# Substitutions in a nanobody against a MarR family regulator

The target was a MarR family DNA-binding transcriptional regulator from Bacteroidota.

Target sequence: MESFLDQSAGYLINMTALLLKREMTGALSRNKINVTPEQWAILNRLSENSGLSQKEVAKRTFKDNANITRILDKLEKKGMVKRQMDANDRRVWKIHITKEGKRVRDQIEPLAKEILQKATHGIDPKDVQTFNAAAKKMLQNLGQ

Starting nanobody, numbered sequentially along the chain: EVQLVESGGGLVQAGGSLRLSCVASGISISKNFFAWYRQPPGNERDWVATIGLTLASYADSVKGRFTVSRDNAKNTLYLQMNSLEPEDTATYYCWDIMNNIWGQGTLVTVSS

Here is the predicted structure of the unmutated complex.
């Protein structure tokens, strides 16, 4: 009979996330890529939809406004994103990914896919799909 | 617009070999993960193999007998099936995991 922790979805997800982050940080370092895994996640969201508001980026990355502001400041200093005042609402800043941001995101994507492949090796892809659906529901239950 | 078309199925005697093909259109096979599944008569679809960017993995029931590969120039995935057994009889499907697109399948019958 397995222990409580070994049967806990919460513990397993947390430990998996820590190991995936460690793998990703290592891959970025070995390839001399000057972004963190968190910064890469934001570049991905902006590649999907450039011109998102800061609030929209925060929502899509499950971060609060102060956290997202700090990350965007660092990416802007690296020339990977730009902030632009919304022509229709001057209280809103729109975030645009730059050519350099896109280049770095594209450079990282195969590394991320390789790590995912390693982590899911030997698992039936339908089970991964079921896990993803359950995880998405957990995110919905826990956040806005 | 994304389509997967399987071919190469047929009747083969136990101990024999077949190579299945899955021709992709509307997507490049070099950047995505693909899988082979099979559906035995009257049963659910069972996982056979996955081919990712750098690695392949296999269900225990086919390890050592089946091999997946890809030919990027022909935009085609292959399933090489050796040492076939009657229990390998099934309709074989390829699946684009990321786009959730299935082919229509190709029937493999293994006679004893």
């Amino acid at each position: 009979m397995e222990s409580f922790l070994d049967q806990s979805a919460g513990y397993l997800i947390n430990m998996t996330a820590l190991l995936l982050k460690r793998e990703m940080t290592g891959a970025l370092s070995r390839n001399k890529i000057n972004v963190t895994p968190e910064q890469w996640a934001i570049l991905n969201r902006l590649s999907e939809n450039s011109g998102l508001s800061q609030k929209e980026v925060a929502k899509r990355t499950f971060k609060d406004n102060a956290n997202i502001t700090r990350i965007l400041d660092k990416l802007e200093k690296k020339g990977m994103v730009k902030r632009q005042m919304d022509a229709n609402d001057r209280r809103v800043w729109k975030i645009h990914i730059t050519k350099e941001g896109k280049r770095v995101r594209d450079q990282i994507e195969p590394l991320a896919k390789e790590i995912l492949q390693k982590a899911t090796h030997g698992i039936d892809p339908k089970d991964v799909q079921t896990f993803n659906a359950a995880a998405k529901k957990m995110l919905q239950n826990l956040g806005q | 617009e994304v389509q997967l078309v399987e071919s190469g199925g047929g009747l083969v005697q136990a101990g024999g070999s077949l190579r299945l093909s899955c021709v992709a259109s509307g997507i490049s096979i070099s950047k995505n993960f693909f899988a082979w599944y099979r559906q035995p008569p009257g049963n659910e679809r069972d996982w056979v193999a996955t081919i990712g960017l750098t690695l392949a993995s296999y269900a225990d029931s086919v390890k050592g007998r089946f091999t997946v590969s890809r030919d990027n120039a022909k935009n085609t995935l292959y399933l090489q099936m050796n040492s076939l057994e009657p229990e390998d009889t099934a309709t074989y499907y390829c699946w684009d995991i990321m786009n959730n697109i299935w082919g229509q399948g190709t029937l493999v019958t293994v006679s004893s």

All structures and binding outcomes here were computed, not measured.

## Trial 1: Met98Phe

We began in the nanobody's CDR3, where Met98 made no steady contact with the target. With Met98Phe, predicted affinity rose, and this design became the baseline. The ring packed against target Lys113 and Leu116, and binder Leu53 gained contact with target Pro110. A rigid phenyl group probably suited the leucine and the lysine's hydrocarbon stem better than flexible methionine did.

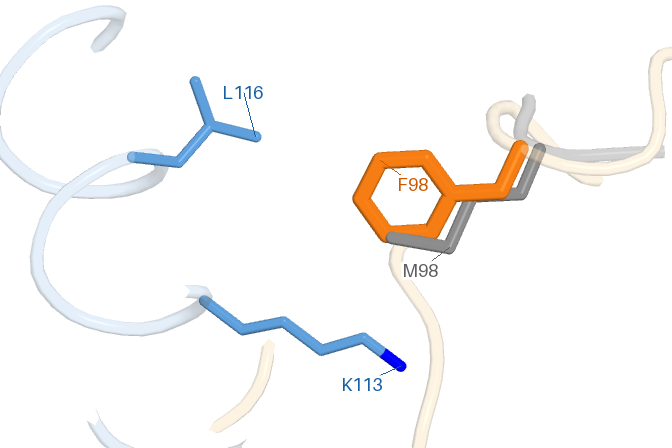
Met98Phe beside target Lys113 and Leu116, with the old side chain gray, the new one orange and target residues blue. Dashes in these pictures mark polar contacts in a single prediction; the text counts only contacts that most of the models share.

## Trial 2: Ser57Asn

In CDR2, Ser57 rested against target His121. Ser57Asn came out far behind the baseline in the prediction. No reliable binding arrangement emerged, so we could only suspect that the larger amide lacked room.

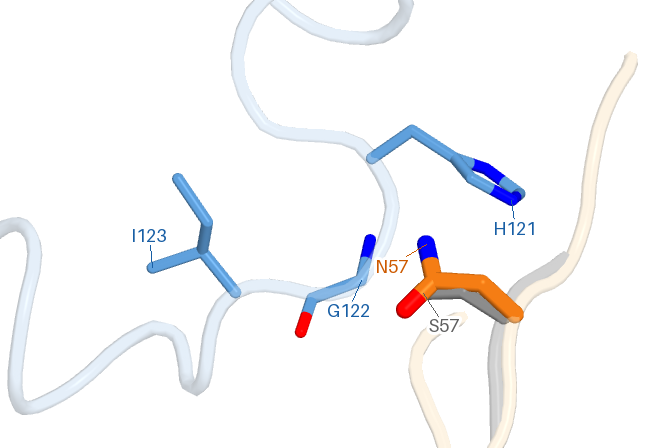
Ser57Asn with target His121, Gly122 and Ile123.

## Trial 3: Phe33Met + Leu55Met

Phe33, in CDR1, lay against target Lys113, Leu116 and Gln117. Leu55, in CDR2, packed on that glutamine and hydrogen-bonded to it through the backbone. With methionine at both positions, predicted affinity fell.

Met33 retained only Gln117. Met55 kept its contacts and added target Lys118 and His121, while binder Leu53 reached target Glu114. Losing the ring may have outweighed these gains, though the substitutions were not separated.

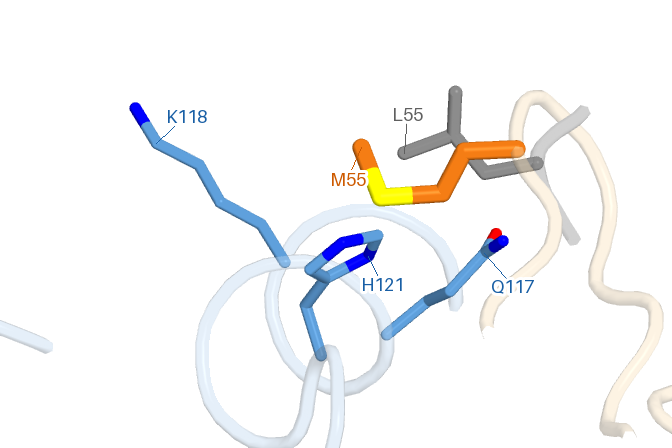
Leu55Met with target Gln117, Lys118 and His121.

## Trial 4: Thr54Ile + Leu55Gln

These CDR2 neighbors both held target Gln117, Thr54 through backbone and side-chain hydrogen bonds, Leu55 through its backbone and by packing. The pair of substitutions scored below the baseline.

Ile54 kept the backbone bond and packed on target Glu114, Gln117 and Lys118, but had no hydroxyl to offer. Gln55 only grazed target Gln117 and His121, and binder Leu53 gained target Glu114. The extra packing apparently could not replace the lost hydrogen bonding.

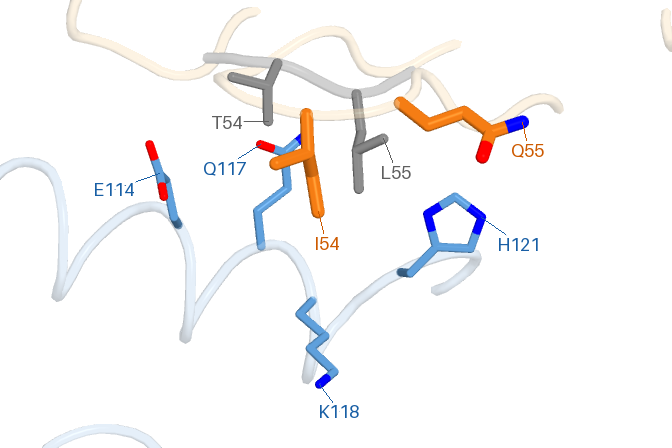
Thr54Ile + Leu55Gln with target Glu114, Gln117, Lys118 and His121.

## Trial 5: Ser28Thr

Ser28, in CDR1, had no lasting contact with the target. Ser28Thr left predicted affinity essentially unchanged, and the baseline stayed. Threonine also stood clear of the target, so its extra methyl presumably had nothing to engage.

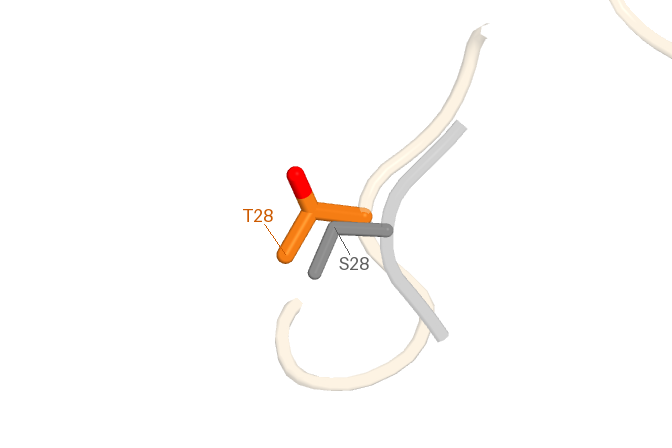
Ser28Thr, with no target residue close enough to draw.

## Trial 6: Leu55Phe

Next, Leu55Phe put an aromatic ring where the binder's leucine had packed and backbone-bonded to target Gln117. This was computed to be strongly unfavorable. The complex could not be modelled with confidence; perhaps the rigid ring disturbed how CDR2 met the glutamine.

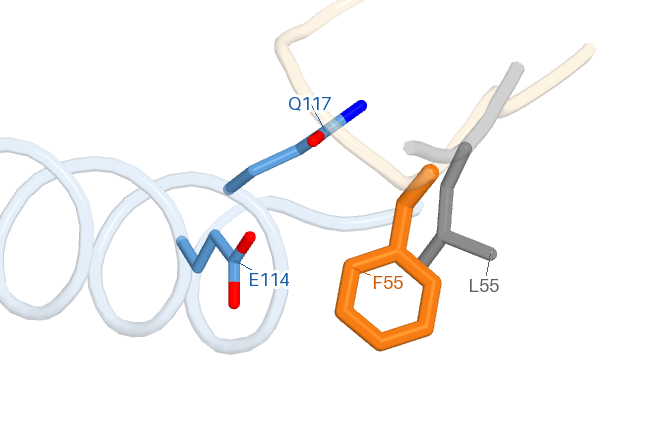
Leu55Phe with target Glu114 and Gln117.

## Trial 7: Phe33Leu + Ala56Pro

Binder Phe33 covered target Lys113, Leu116 and Gln117, whereas Ala56, in CDR2, just brushed target Gln117 and His121. With leucine and proline in their places, predicted affinity fell sharply. No dependable placement was found. Leucine offers less surface and proline constrains the backbone, so either could have been responsible.

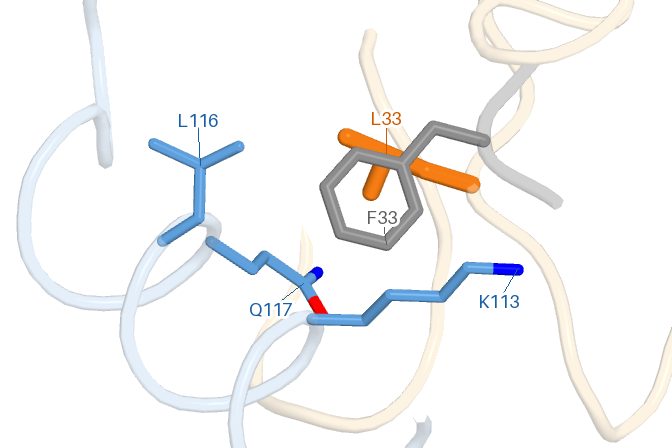
Phe33Leu with target Lys113, Leu116 and Gln117.

## Trial 8: Leu55Thr

Leu55Thr set a small polar residue in place of the leucine that packed and backbone-bonded to target Gln117. The modelled interface deteriorated. Threonine kept the backbone bond and added a side-chain hydrogen bond, but the packing disappeared, as did binder Leu53's contact with target Pro110. Leucine's nonpolar fit seemed worth more than the new bond.

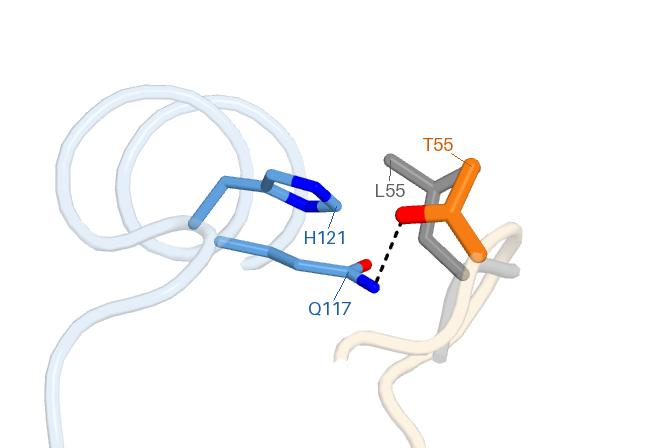
Leu55Thr with target Gln117 and His121.

## Trial 9: Phe33Trp

Here we enlarged the CDR1 ring that sat against target Lys113, Leu116 and Gln117. Phe33Trp came out behind in the prediction. Tryptophan held Leu116 and Gln117 but lost Lys113, suggesting that ring shape mattered more than sheer area.

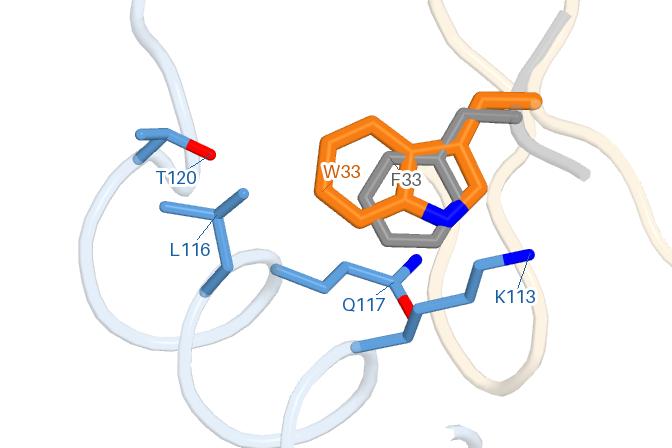
Phe33Trp with target Lys113, Leu116, Gln117 and Thr120.

## Trial 10: Leu55Phe + Asn100Phe

Binder Leu55 lay on target Gln117, while Asn100, in CDR3, scarcely reached target Gln129. The design with phenylalanine at both sites scored far below the baseline. Its binding geometry was uncertain. Leu55Phe had behaved this way alone, so we learned only that Asn100Phe did not rescue it.

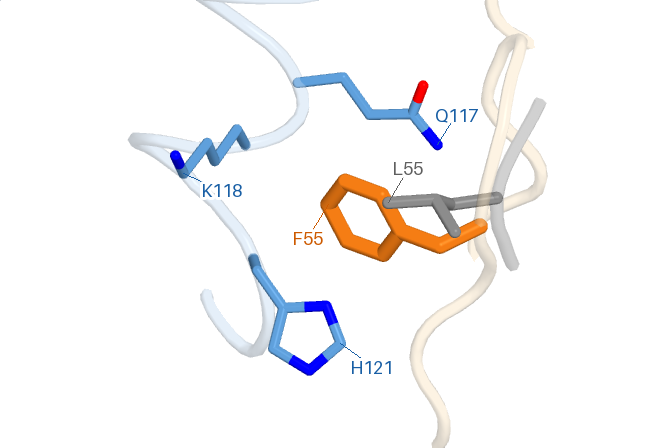
Leu55Phe with target Gln117, Lys118 and His121.

## Trial 11: Leu55Thr + Phe98Trp

Before these substitutions, binder Leu55 held target Gln117, and binder Phe98 packed on target Lys113 and Leu116. Together they lowered predicted affinity.

Thr55 again traded packing for a hydrogen bond, Trp98 kept only Leu116, and binder Ser57 gained a hydrogen bond to the backbone of target Gly122. Since Leu55Thr alone had been computed to be unfavorable, the tryptophan's share was unclear.

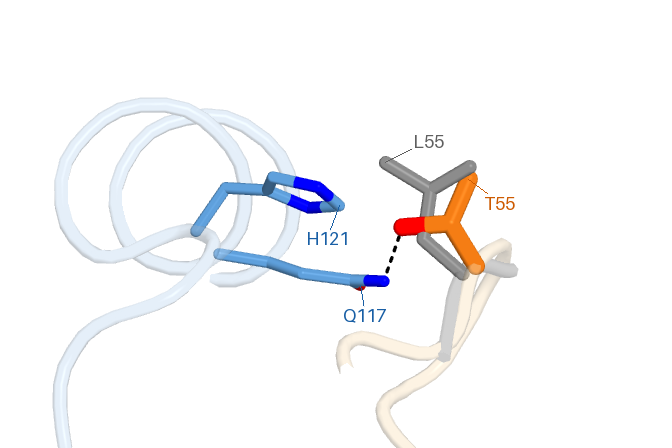
Leu55Thr with target Gln117 and His121.

## Trial 12: Leu53Asn + Trp95Glu

Leu53, in CDR2, packed on target Pro110 and Lys113 and made a backbone bond to target Gln117. Trp95, in CDR3, lay against target Pro125, Lys126 and Gln129. Making both polar was computed to be highly unfavorable. No trustworthy complex formed, plausibly because nonpolar surface was removed from both ends of the site at once.

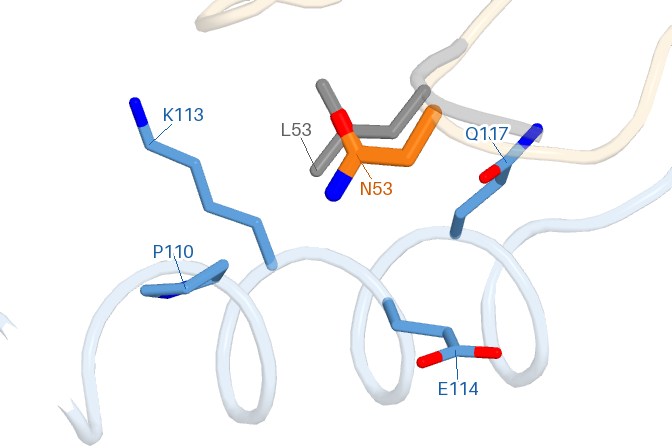
Leu53Asn with target Pro110, Lys113, Glu114 and Gln117.

## Trial 13: Thr54Met + Ser57Gly

Within CDR2, Thr54 hydrogen-bonded to target Gln117 and Ser57 touched target His121. With methionine and glycine there, predicted affinity dropped steeply. The nanobody's position was left in doubt. Losing the threonine hydroxyl or loosening the loop with glycine might each have contributed.

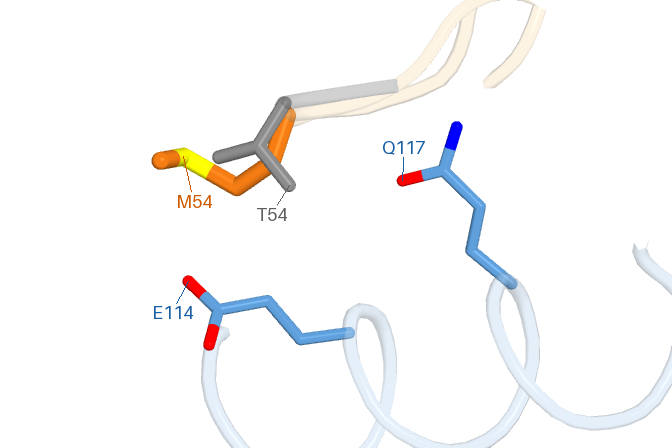
Thr54Met with target Glu114 and Gln117.

## Trial 14: Leu53Thr + Leu55Asn

Both CDR2 leucines bonded to target Gln117 through their backbones, with Leu53 packing on target Pro110 and Lys113, and Leu55 on Gln117 itself. The polar replacements scored below the baseline.

The backbone bonds survived, and binder Ser57 gained a bond to the backbone of target Gly122, but neither new side chain packed. Hydrogen bonds apparently needed nonpolar support here.

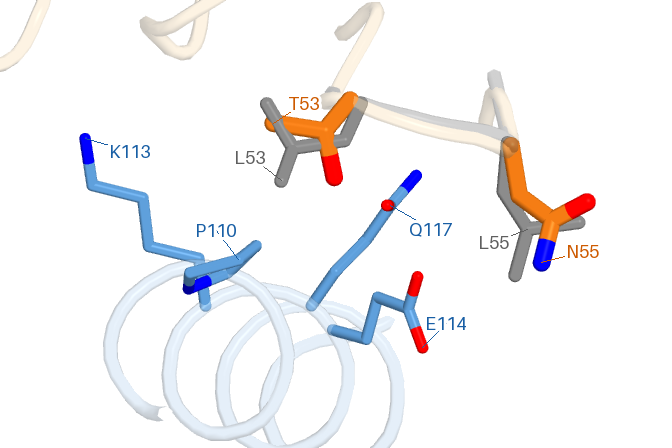
Leu53Thr + Leu55Asn with target Pro110, Lys113, Glu114 and Gln117.

## Trial 15: Ser28Thr + Ile97Trp

Binder Ser28 stood away from the target, and Ile97, in CDR3, packed only on target Pro125. With threonine and tryptophan, the modelled interface improved greatly, and this became the baseline.

Thr28 still made no steady contact, but Trp97 spanned target Thr120, Pro125 and Val128. Because Ser28Thr alone had been neutral, the gain most likely came from the broad indole covering a largely nonpolar patch that isoleucine could not span.

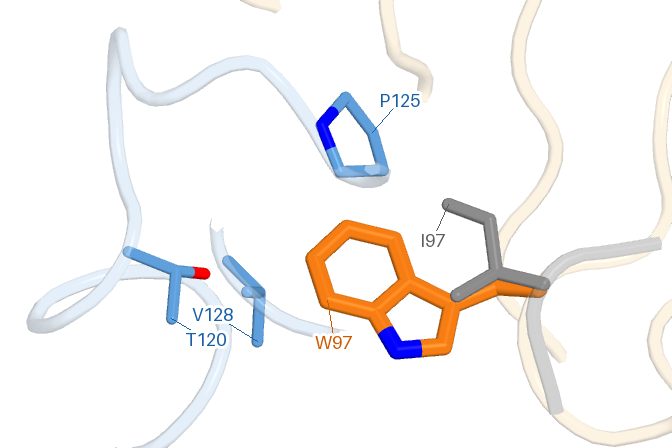
Ile97Trp with target Thr120, Pro125 and Val128.

## Trial 16: Thr50Ile

In this baseline, Thr50 of CDR2 made only glancing contact with target Pro125. Thr50Ile came out far behind in the prediction. Isoleucine did pack on the proline, so the contacts did not explain the result.

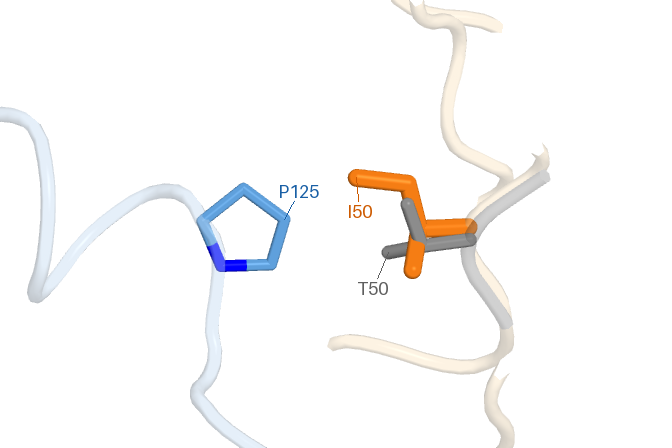
Thr50Ile with target Pro125.

## Trial 17: Leu55Ile + Ser57Ala

Binder Leu55 packed and backbone-bonded to target Gln117, and binder Ser57 leaned on target His121. Under these conservative substitutions, predicted affinity declined.

Ala57 still touched His121, and Ile55 packed on both target residues, but its backbone bond was gone. Branching nearer the backbone may have shifted the loop, although a role for the missing serine hydroxyl could not be excluded.

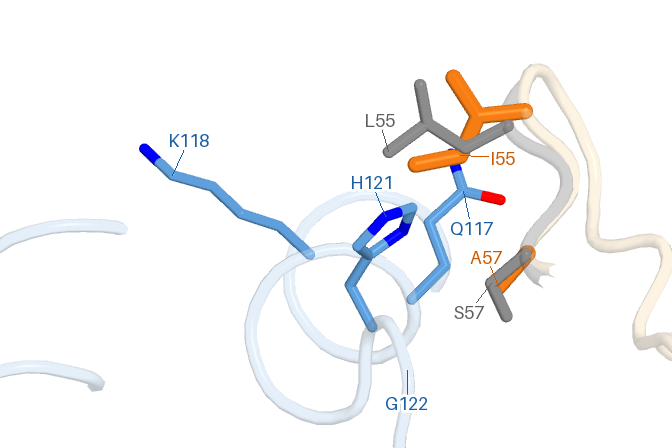
Leu55Ile + Ser57Ala with target Gln117, Lys118, His121 and Gly122.

## Trial 18: Ala56Gly + Phe98Tyr

Binder Ala56 was at the fringe of target His121, while binder Phe98 sat on target Lys113 and Leu116. The glycine and tyrosine variant scored far below the baseline.

Gly56 remained marginal, Tyr98 had no stable contact, and binder Trp97 lost target Thr120. A hydroxyl in nonpolar surroundings may have displaced CDR3, but glycine's flexibility could also have mattered.

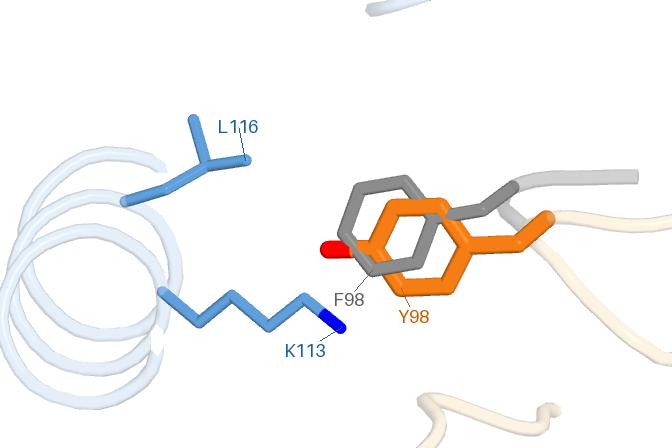
Phe98Tyr with target Lys113 and Leu116.

## The resulting design

The best design came from trial 15 and carried Ser28Thr + Ile97Trp + Met98Phe. It came out far ahead of the start in the prediction, with a confidently modelled interface.

Final sequence: EVQLVESGGGLVQAGGSLRLSCVASGITISKNFFAWYRQPPGNERDWVATIGLTLASYADSVKGRFTVSRDNAKNTLYLQMNSLEPEDTATYYCWDWFNNIWGQGTLVTVSS

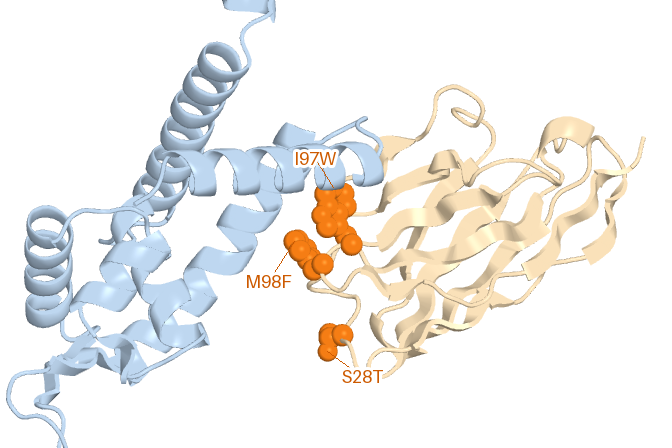
The final complex, with the target pale blue, the binder pale orange and side chains that differ from the start as orange spheres.

## What this target wants from a binder

The predictions favored well-fitted aromatic rings: tryptophan at binder position 97 over target Thr120, Pro125 and Val128, and phenylalanines at 33 and 98 against target Lys113 and Leu116. In CDR2, they favored Leu53, Thr54 and Leu55, which combined hydrogen bonds to target Gln117 with leucine packing, and a small serine at 57 beside target His121.

Binder Trp95, Trp47 and Tyr37 held the target's stretch from Gly122 to Gln129, supported by hydrogen bonds from binder Lys31, Arg45 and Asn100 to target Lys113, Lys126 and Gln129, respectively. None of these binder residues was varied alone.

The predictions argued against phenylalanine or threonine at binder position 55, asparagine at 57, isoleucine at 50 and tryptophan at 33. With less certainty, since the substitutions came in pairs, they also disfavored smaller side chains at 33, other rings at 98, polar residues at 53 and 95, and losing the hydroxyl at 54. Added bulk was favored where CDR3 could reach uncovered nonpolar surface, while every design that altered CDR2 came out behind in the prediction.